An exposed tyrosine sits on a loop at one side of this binding site, next to hydrophobic strand residues and a second loop carrying an arginine. The target is an archaeal PRC-barrel domain-containing protein, and the binder is a nanobody. Nothing here was measured: every structure and outcome was computed.

Target: MAKDEPIKSKALFNKVVITNKGYRLGDVDNIIFVVQTGELIKLVLTNQSAYAINLDLEKENGKSVIPYNTIINVGDYIIVDEQKLKEKIF

Starting nanobody: QVQLVESGGGLVQPRGSLRLSCAASGFTFSTYFMSWYRQAPGKEREMVSTIDPKGTVINYSDSVKGRFTISRDNAKNTVYLHMNSLKPEDTAVYYCNAFSRGDEPWGQGTQVTVSS

Computed backbone of the complex, before any changes:
């Protein structure tokens, strides 16, 4: 695995999220984590695509959420595992 | 004014080739993902290929792998789809799509018809 370098939470915000199949899902709007442990649980999307809507993802206040464990890569954009999203195995 | 204008569609025989072009204007082309989608009669629109801003991450649908090639020329604000070994099932309206943070413009589409 790539180095577990800590990153500032601001570095995640507003990044475009795509699946590993190249489908756009949306942009990172917010993050959800467990305060006691610091464990990142979910990314909250804004500007979600029609593709993301059709995946019937879990919603938080009308916005789709992406489980953190589906993230494959964080760079200039975020890549998530489409199969894990579809199987809803978190 | 944001515009995506497809061209290069037409009638072609099976095993033939076509090159589609999509000229972009009104946004910073080099920062956008570019994609081709298609919609065949009676079917839902499906992604054909996508290419990241730098042209280094490329995806193809399984139905076109090995036959179609996506490329981009950031100096000309243009994305291409080279289609080879065309089949009747490739008949569809092909749409150019772009996306970046907060924006996802679409073209009007160009018809590709593969008929025997």
């Amino acid at each position: 695995m790539a180095k577990d370098e800590p990153i500032k939470s601001k570095a995640l915000f507003n990044k475009v999220v795509i699946t590993n199949k190249g489908y756009r899902l949306g942009d990172v709007d917010n993050i959800i984590f467990v305060v006691q442990t610091g464990e990142l649980i979910k990314l909250v999307l804004t500007n979600q695509s029609a593709y993301a809507i059709n995946l019937d993802l879990e919603k938080e206040n009308g916005k789709s959420v992406i489980p953190y464990n589906t993230i494959i890569n964080v760079g200039d954009y975020i890549i998530v595992d489409e199969q894990k999203l579809k199987e809803k195995i978190f | 004014q944001v515009q995506l204008v497809e061209s290069g569609g037409g009638l072609v025989q099976p095993r033939g080739s076509l090159r589609l072009s999509c000229a972009a204007s009104g946004f910073t082309f080099s920062t956008y993902f570019m994609s081709w989608y298609r919609q065949a009669p009676g079917k839902e629109r499906e992604m054909v290929s996508t290419i990241d801003p730098k042209g280094t991450v490329i995806n193809y649908s399984d139905s076109v792998k090995g036959r179609f090639t996506i490329s981009r020329d950031n100096a000309k604000n243009t994305v291409y789809l080279h289609m080879n070994s065309l089949k009747p099932e490739d008949t569809a309206v092909y749409y150019c799509n772009a996306f970046s943070r907060g924006d996802e413009p679409w073209g009007q589409g160009t018809q590709v018809t593969v008929s025997s």

Residues are numbered sequentially along each chain, without an antibody numbering scheme. At the start, the binder's F33 and D52 met the target's Y77, while its F99 lay against the target's V16, I18 and R24. Each round modified the best design so far, called the parent.

## Round 1: K54R

K54R, in CDR2, left predicted binding essentially unchanged. The lysine had only grazed the target's D76, whereas the arginine formed a salt bridge with it. An exposed ion pair competes with water, which may explain why it added so little. The parent kept K54.

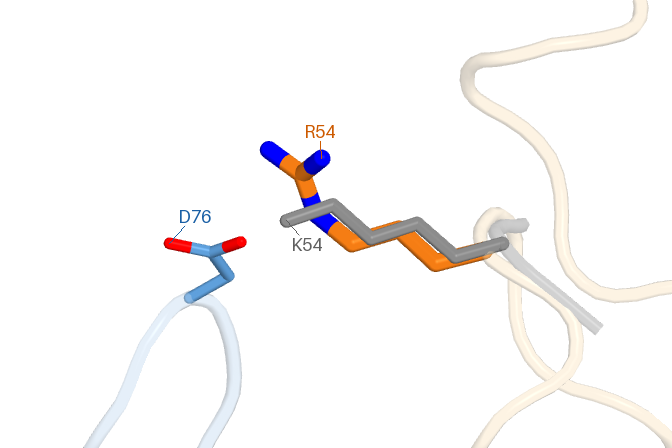
K54R near the target's D76, with the old side chain in gray, the new one in orange and target residues in blue. Here and below, any dashes link polar atoms that lie close in one sampled model; the description keeps to bonds found in a majority of the models.

## Round 2: D52Y

With D52Y, also in CDR2, computed binding went up. The aspartate had touched and hydrogen-bonded to the target's Y77. Tyrosine gave up that bond but rested against both Y77 and I18, and the binder's P53 now met Y77 too, although its R101 lost contact with the target's D27. A ring probably suited this largely nonpolar patch better than a carboxylate, which is costly to strip of water. This variant became the parent.

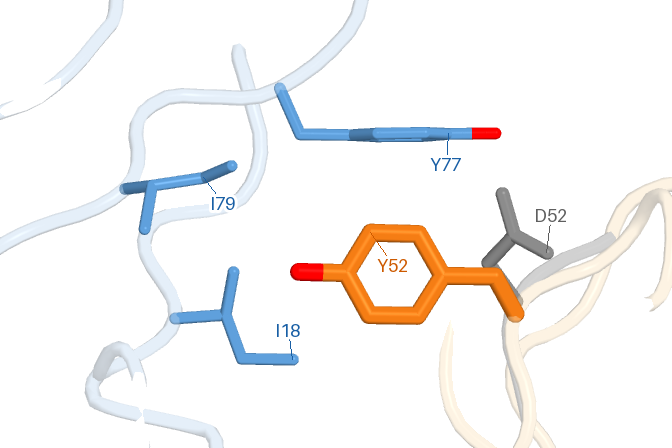
D52Y beside the target's I18, Y77 and I79.

## Round 3: F33I, S100A, R101S

F33I in CDR1, with S100A and R101S in CDR3, was predicted to destabilize the complex greatly. In the parent, F33 covered the target's I18 and Y77, R101 touched its N14, and S100 made only glancing contacts. The variant could not be placed reliably, so its own contacts were unknown. Shorter side chains may have left gaps at both ends of the site. The parent stayed.

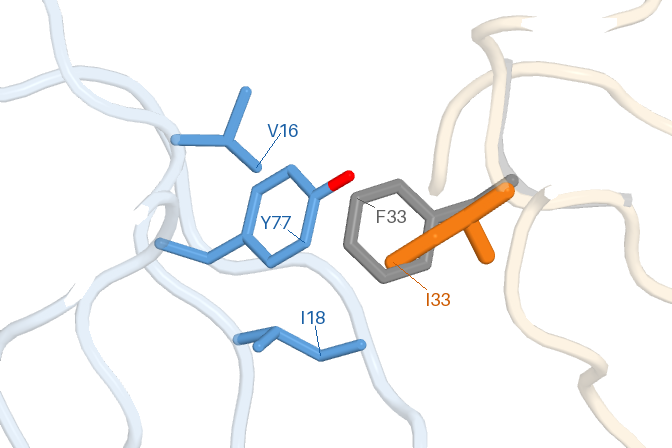
F33I overlaid on the parent's pose, with the target's V16, I18 and Y77.

## Round 4: F33L, Y52Q

Combining F33L and Y52Q made a far poorer predicted binder, which was discarded. Both original rings had leaned on the target's I18 and Y77. No dependable pose emerged, but leucine offers less flat surface and glutamine is polar, so the pair plausibly left that patch poorly covered.

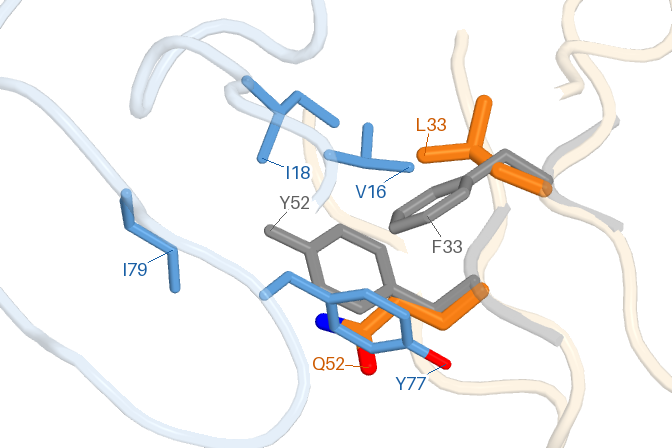
F33L and Y52Q overlaid on the parent's pose, near the target's I18 and Y77.

## Round 5: Y52W, F99Y

The modelled interaction got much weaker with Y52W and F99Y. The parent's Y52 adjoined the target's I18 and Y77, and its F99 lay across V16, I18 and R24. Both replacements were still aromatic, yet the binding mode became uncertain. A larger ring may have crowded the site, or the added hydroxyl may have lacked a partner. Neither mutation was kept.

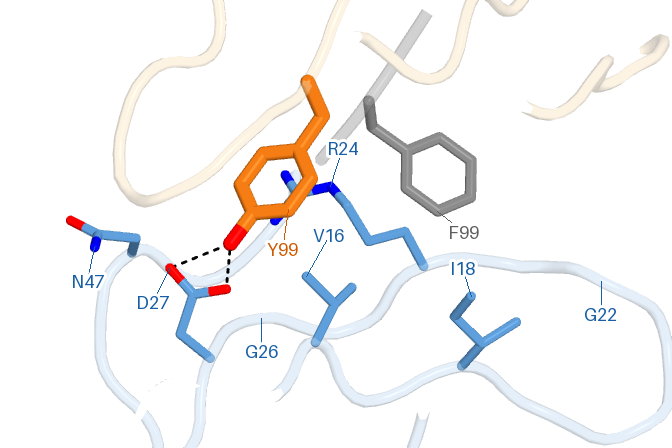
F99Y among the target's V16, I18, R24 and D27.

## Round 6: T50S, R101Y, E104Y

Predicted binding was sharply reduced by T50S in CDR2 together with R101Y and E104Y in CDR3. T50 had nestled against the target's G22 and hydrogen-bonded to its backbone, R101 had touched N14, and E104 had formed a salt bridge with R24. The mutations removed a methyl group and both charges, but without a trustworthy pose their effects could not be separated. The parent was retained.

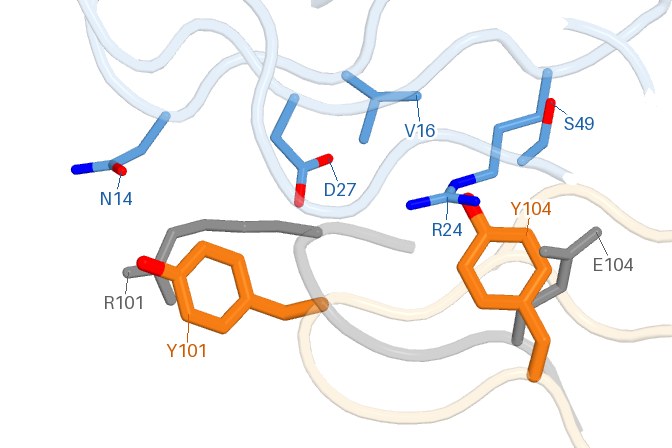
R101Y and E104Y overlaid on the parent's pose, near the target's N14, R24 and D27.

## Round 7: Y52S, P53K, K54S

When CDR2 received Y52S, P53K and K54S, computed binding went down steeply. Y52 and P53 had both rested on the target's Y77, while K54 had no lasting partner. The variant's position was unresolved. Losing the ring and the stiffening proline could have both uncovered Y77 and loosened CDR2. All three were dropped.

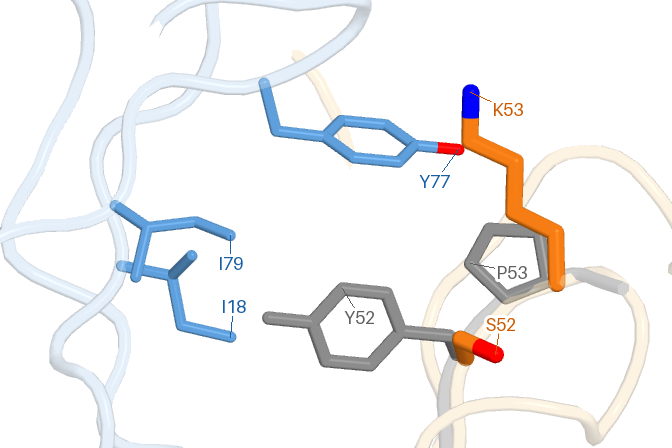
Y52S and P53K overlaid on the parent's pose, with the target's I18, Y77 and I79.

## Round 8: Y52F, R101F, E104W

Y52F, R101F and E104W gave a much weaker modelled interaction. Y52F removed only a hydroxyl from the ring facing the target's I18 and Y77. The other two put bulky rings where charged side chains had met its N14 and R24, possibly a poor match for those polar residues. No credible pose was available to check this, and the parent stood.

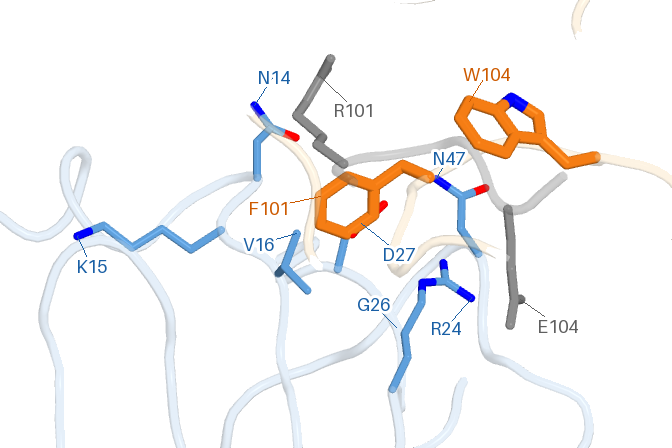
R101F and E104W overlaid on the parent's pose, near the target's N14, R24 and D27.

## Round 9: S35L, S100V, E104S

S35L in CDR1, plus S100V and E104S, was predicted to destabilize the complex severely. The binder's S35 had just brushed the target's G22, and S100 had skimmed V16, R24 and D27. Larger side chains may not have fitted there, and E104S also removed the charge paired with R24. The variant found no clear orientation and was set aside.

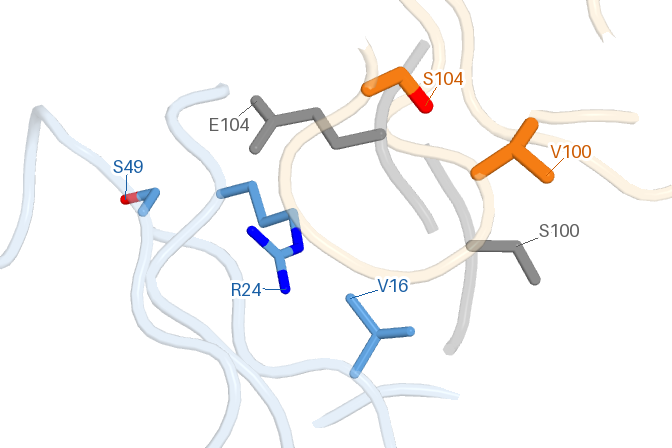
S100V and E104S overlaid on the parent's pose, with the target's V16, R24 and S49.

## Round 10: F99I, R101P, G102S

A far poorer predicted binder resulted from F99I, R101P and G102S, all in CDR3. F99 had spanned the target's V16, I18 and R24, R101 had touched N14, and the backbone of G102 had hydrogen-bonded to D27. The new pose was unreliable. Besides losing a ring, CDR3 may have changed shape, since adding proline and removing glycine both restrict the backbone. The parent remained.

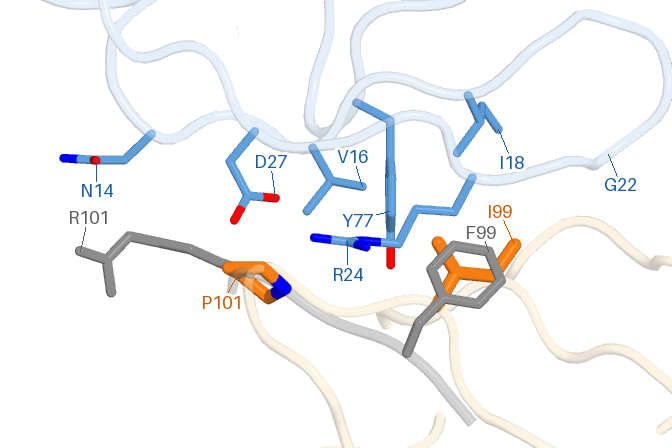
F99I and R101P near the target's N14, V16, I18 and R24.

## Round 11: T50Q, Y52F, F99M

With T50Q, Y52F and F99M, predicted binding was greatly reduced. Glutamine may have been too long for T50's close approach to the target's G22, and flexible methionine may have covered V16, I18 and R24 less well than F99. Position 52 still had a ring to offer Y77. The pose was too uncertain to confirm any of this, and nothing was carried forward.

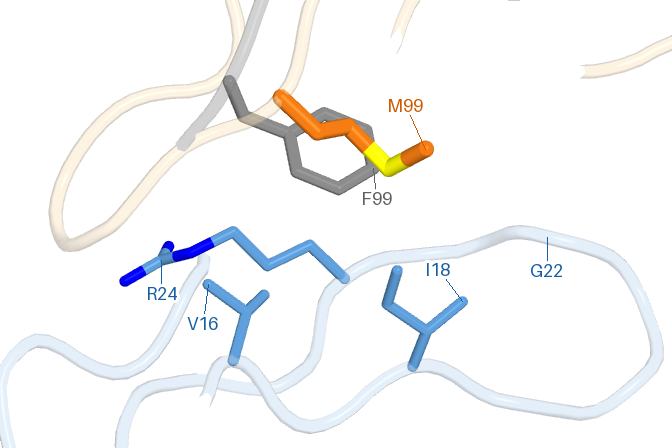
F99M with the target's V16, I18, G22 and R24.

## Round 12: T50I, S100T, R101F

Computed binding went far down for T50I, S100T and R101F. Isoleucine lacks the hydroxyl that T50 could offer the backbone of the target's G22. Threonine added bulk at the lightly engaged position 100, and phenylalanine brought a nonpolar ring to the position facing N14. Any of these could have mattered, as no convincing complex was obtained. The parent was kept.

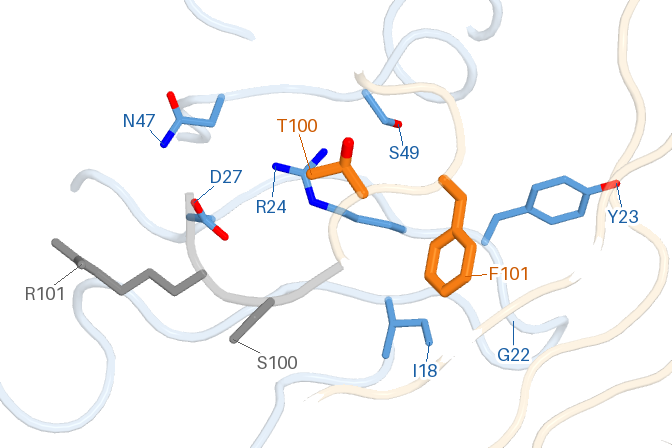
R101F and S100T overlaid on the parent's pose, near the target's R24, D27 and N47.

## Round 13: Y52R, S100T, E104Q

The modelled interaction became far weaker with Y52R, S100T and E104Q. These placed a charge where a ring had met the target's I18 and Y77, enlarged position 100 and neutralized the partner of R24. The variant's placement was doubtful, though a charge beside I18 was a plausible liability. It was not retained.

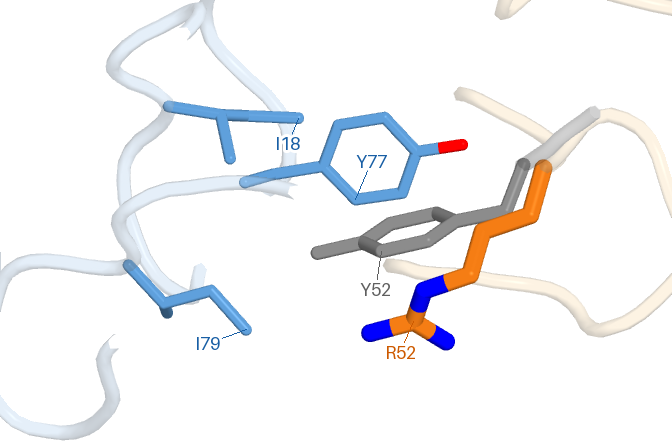
Y52R overlaid on the parent's pose, with the target's I18, Y77 and I79.

## Round 14: T56E, I58L

T56E and I58L, both in CDR2, improved predicted binding. Neither original residue had held a lasting contact, and E56 made none either, but L58 reached the target's N20 and G22.

Nearby, the binder's Y52 moved from the target's I18 to I79. Its N59 left G22 and switched its hydrogen bond from the backbone of N20 to that of K21, and the backbone of S100 gained a hydrogen bond to R24. Leucine's different branching may have let the binder settle better, although neither mutation was tested alone. Both passed into the new parent.

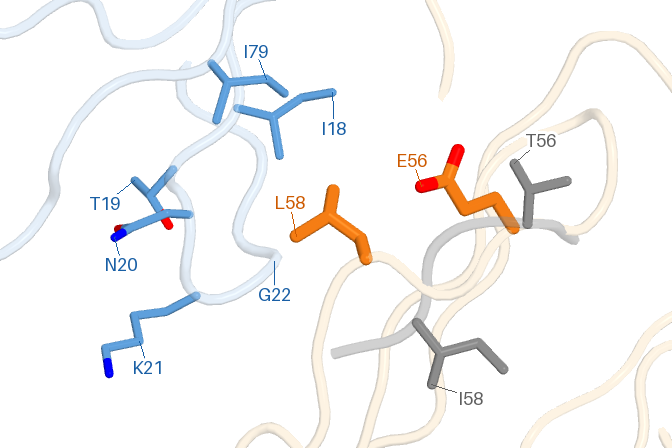
I58L and T56E near the target's I18, N20, K21 and G22.

## Round 15: S100N, R101H, E104L

The CDR3 mutations S100N, R101H and E104L were predicted to stabilize the complex. R101 had touched the target's N14 and, in this parent, D27. H101 kept both, added V16 and hydrogen-bonded to D27, as a compact polar ring can do. N100 lost the backbone bond to R24 and made only light contacts.

L104 had no persistent partner, but the binder's D103 took over the salt bridge with R24. Elsewhere, L58 gained the target's I18, F99 lost V16 and G102 lost its bond to D27. The histidine's fit and the replacement salt bridge may together have outweighed the losses. This variant became the parent.

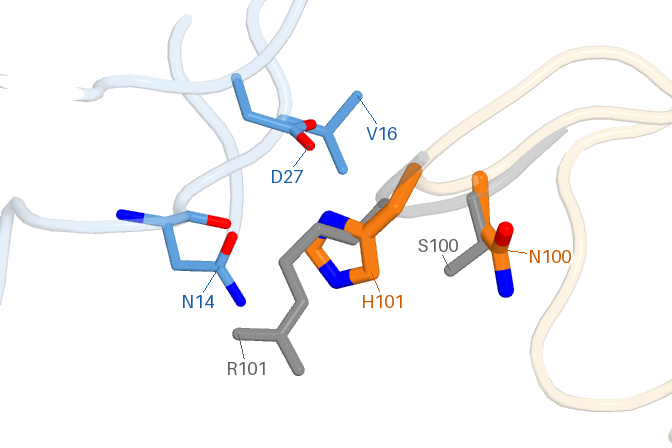
R101H and S100N beside the target's N14, V16 and D27.

## Round 16: T50A, Y52F, N59F

T50A, Y52F and N59F, all in CDR2, produced a much poorer predicted binder. T50 and N59 had hydrogen-bonded to the backbone of the target's G22 and K21, respectively, while Y52 lay against Y77 and I79. No reliable pose was found. The new side chains cannot form hydrogen bonds, which may have released the target's loop. The parent was unchanged.

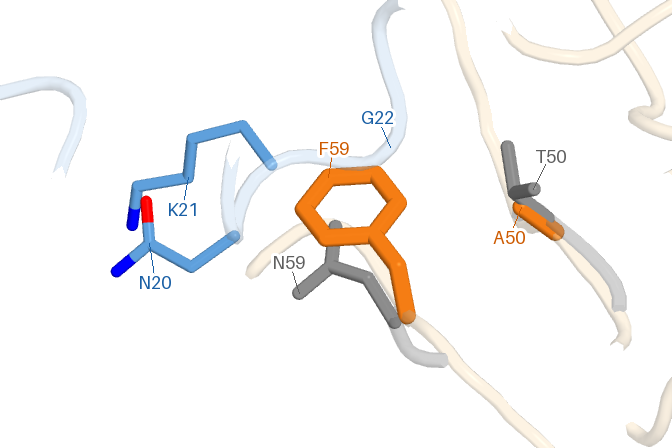
N59F and T50A overlaid on the parent's pose, with the target's N20, K21 and G22.

## What the predictions favor

The best design came from round 15 and carried D52Y, T56E, I58L, S100N, R101H and E104L. It was a far better predicted binder than the starting nanobody, with a confidently modelled interface.

Final nanobody: QVQLVESGGGLVQPRGSLRLSCAASGFTFSTYFMSWYRQAPGKEREMVSTIYPKGEVLNYSDSVKGRFTISRDNAKNTVYLHMNSLKPEDTAVYYCNAFNHGDLPWGQGTQVTVSS

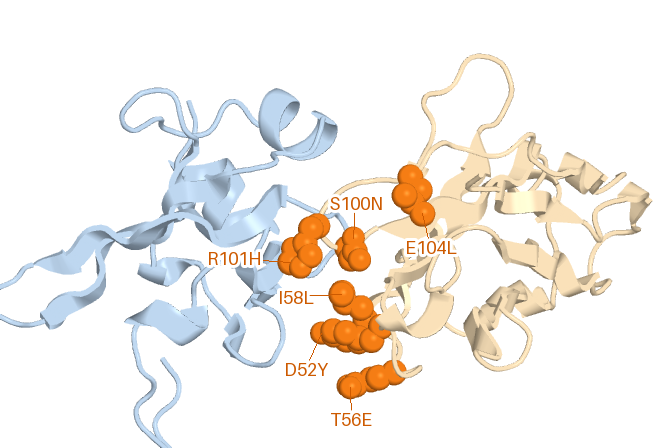
The final complex, with the target in pale blue, the binder in pale orange and side chains that differ from the start as orange spheres.

The predictions favored covering the target's I18, Y77 and I79 with rings and nonpolar side chains, supplied by the binder's F33, Y52, P53, L58 and F99. Only D52Y was an isolated gain. Along the target's K21 to Y23 loop, they favored modest polar side chains at binder positions 50 and 59 that hydrogen-bond to the backbone, with the framework's Y37 and M47 against Y23. At the polar end, the preferred design offered H101 to the target's N14, V16 and D27, and an acid to R24, with D103 serving in place of E104.

The predictions argued against combinations that replaced F33, T50 or F99, moved away from tyrosine at 52, or put a large ring at 101. Every such variant carried several mutations, so these are cautions about combinations, and no single substitution was shown to be responsible. An extra salt bridge at the rim, to the target's D76, brought no clear predicted benefit.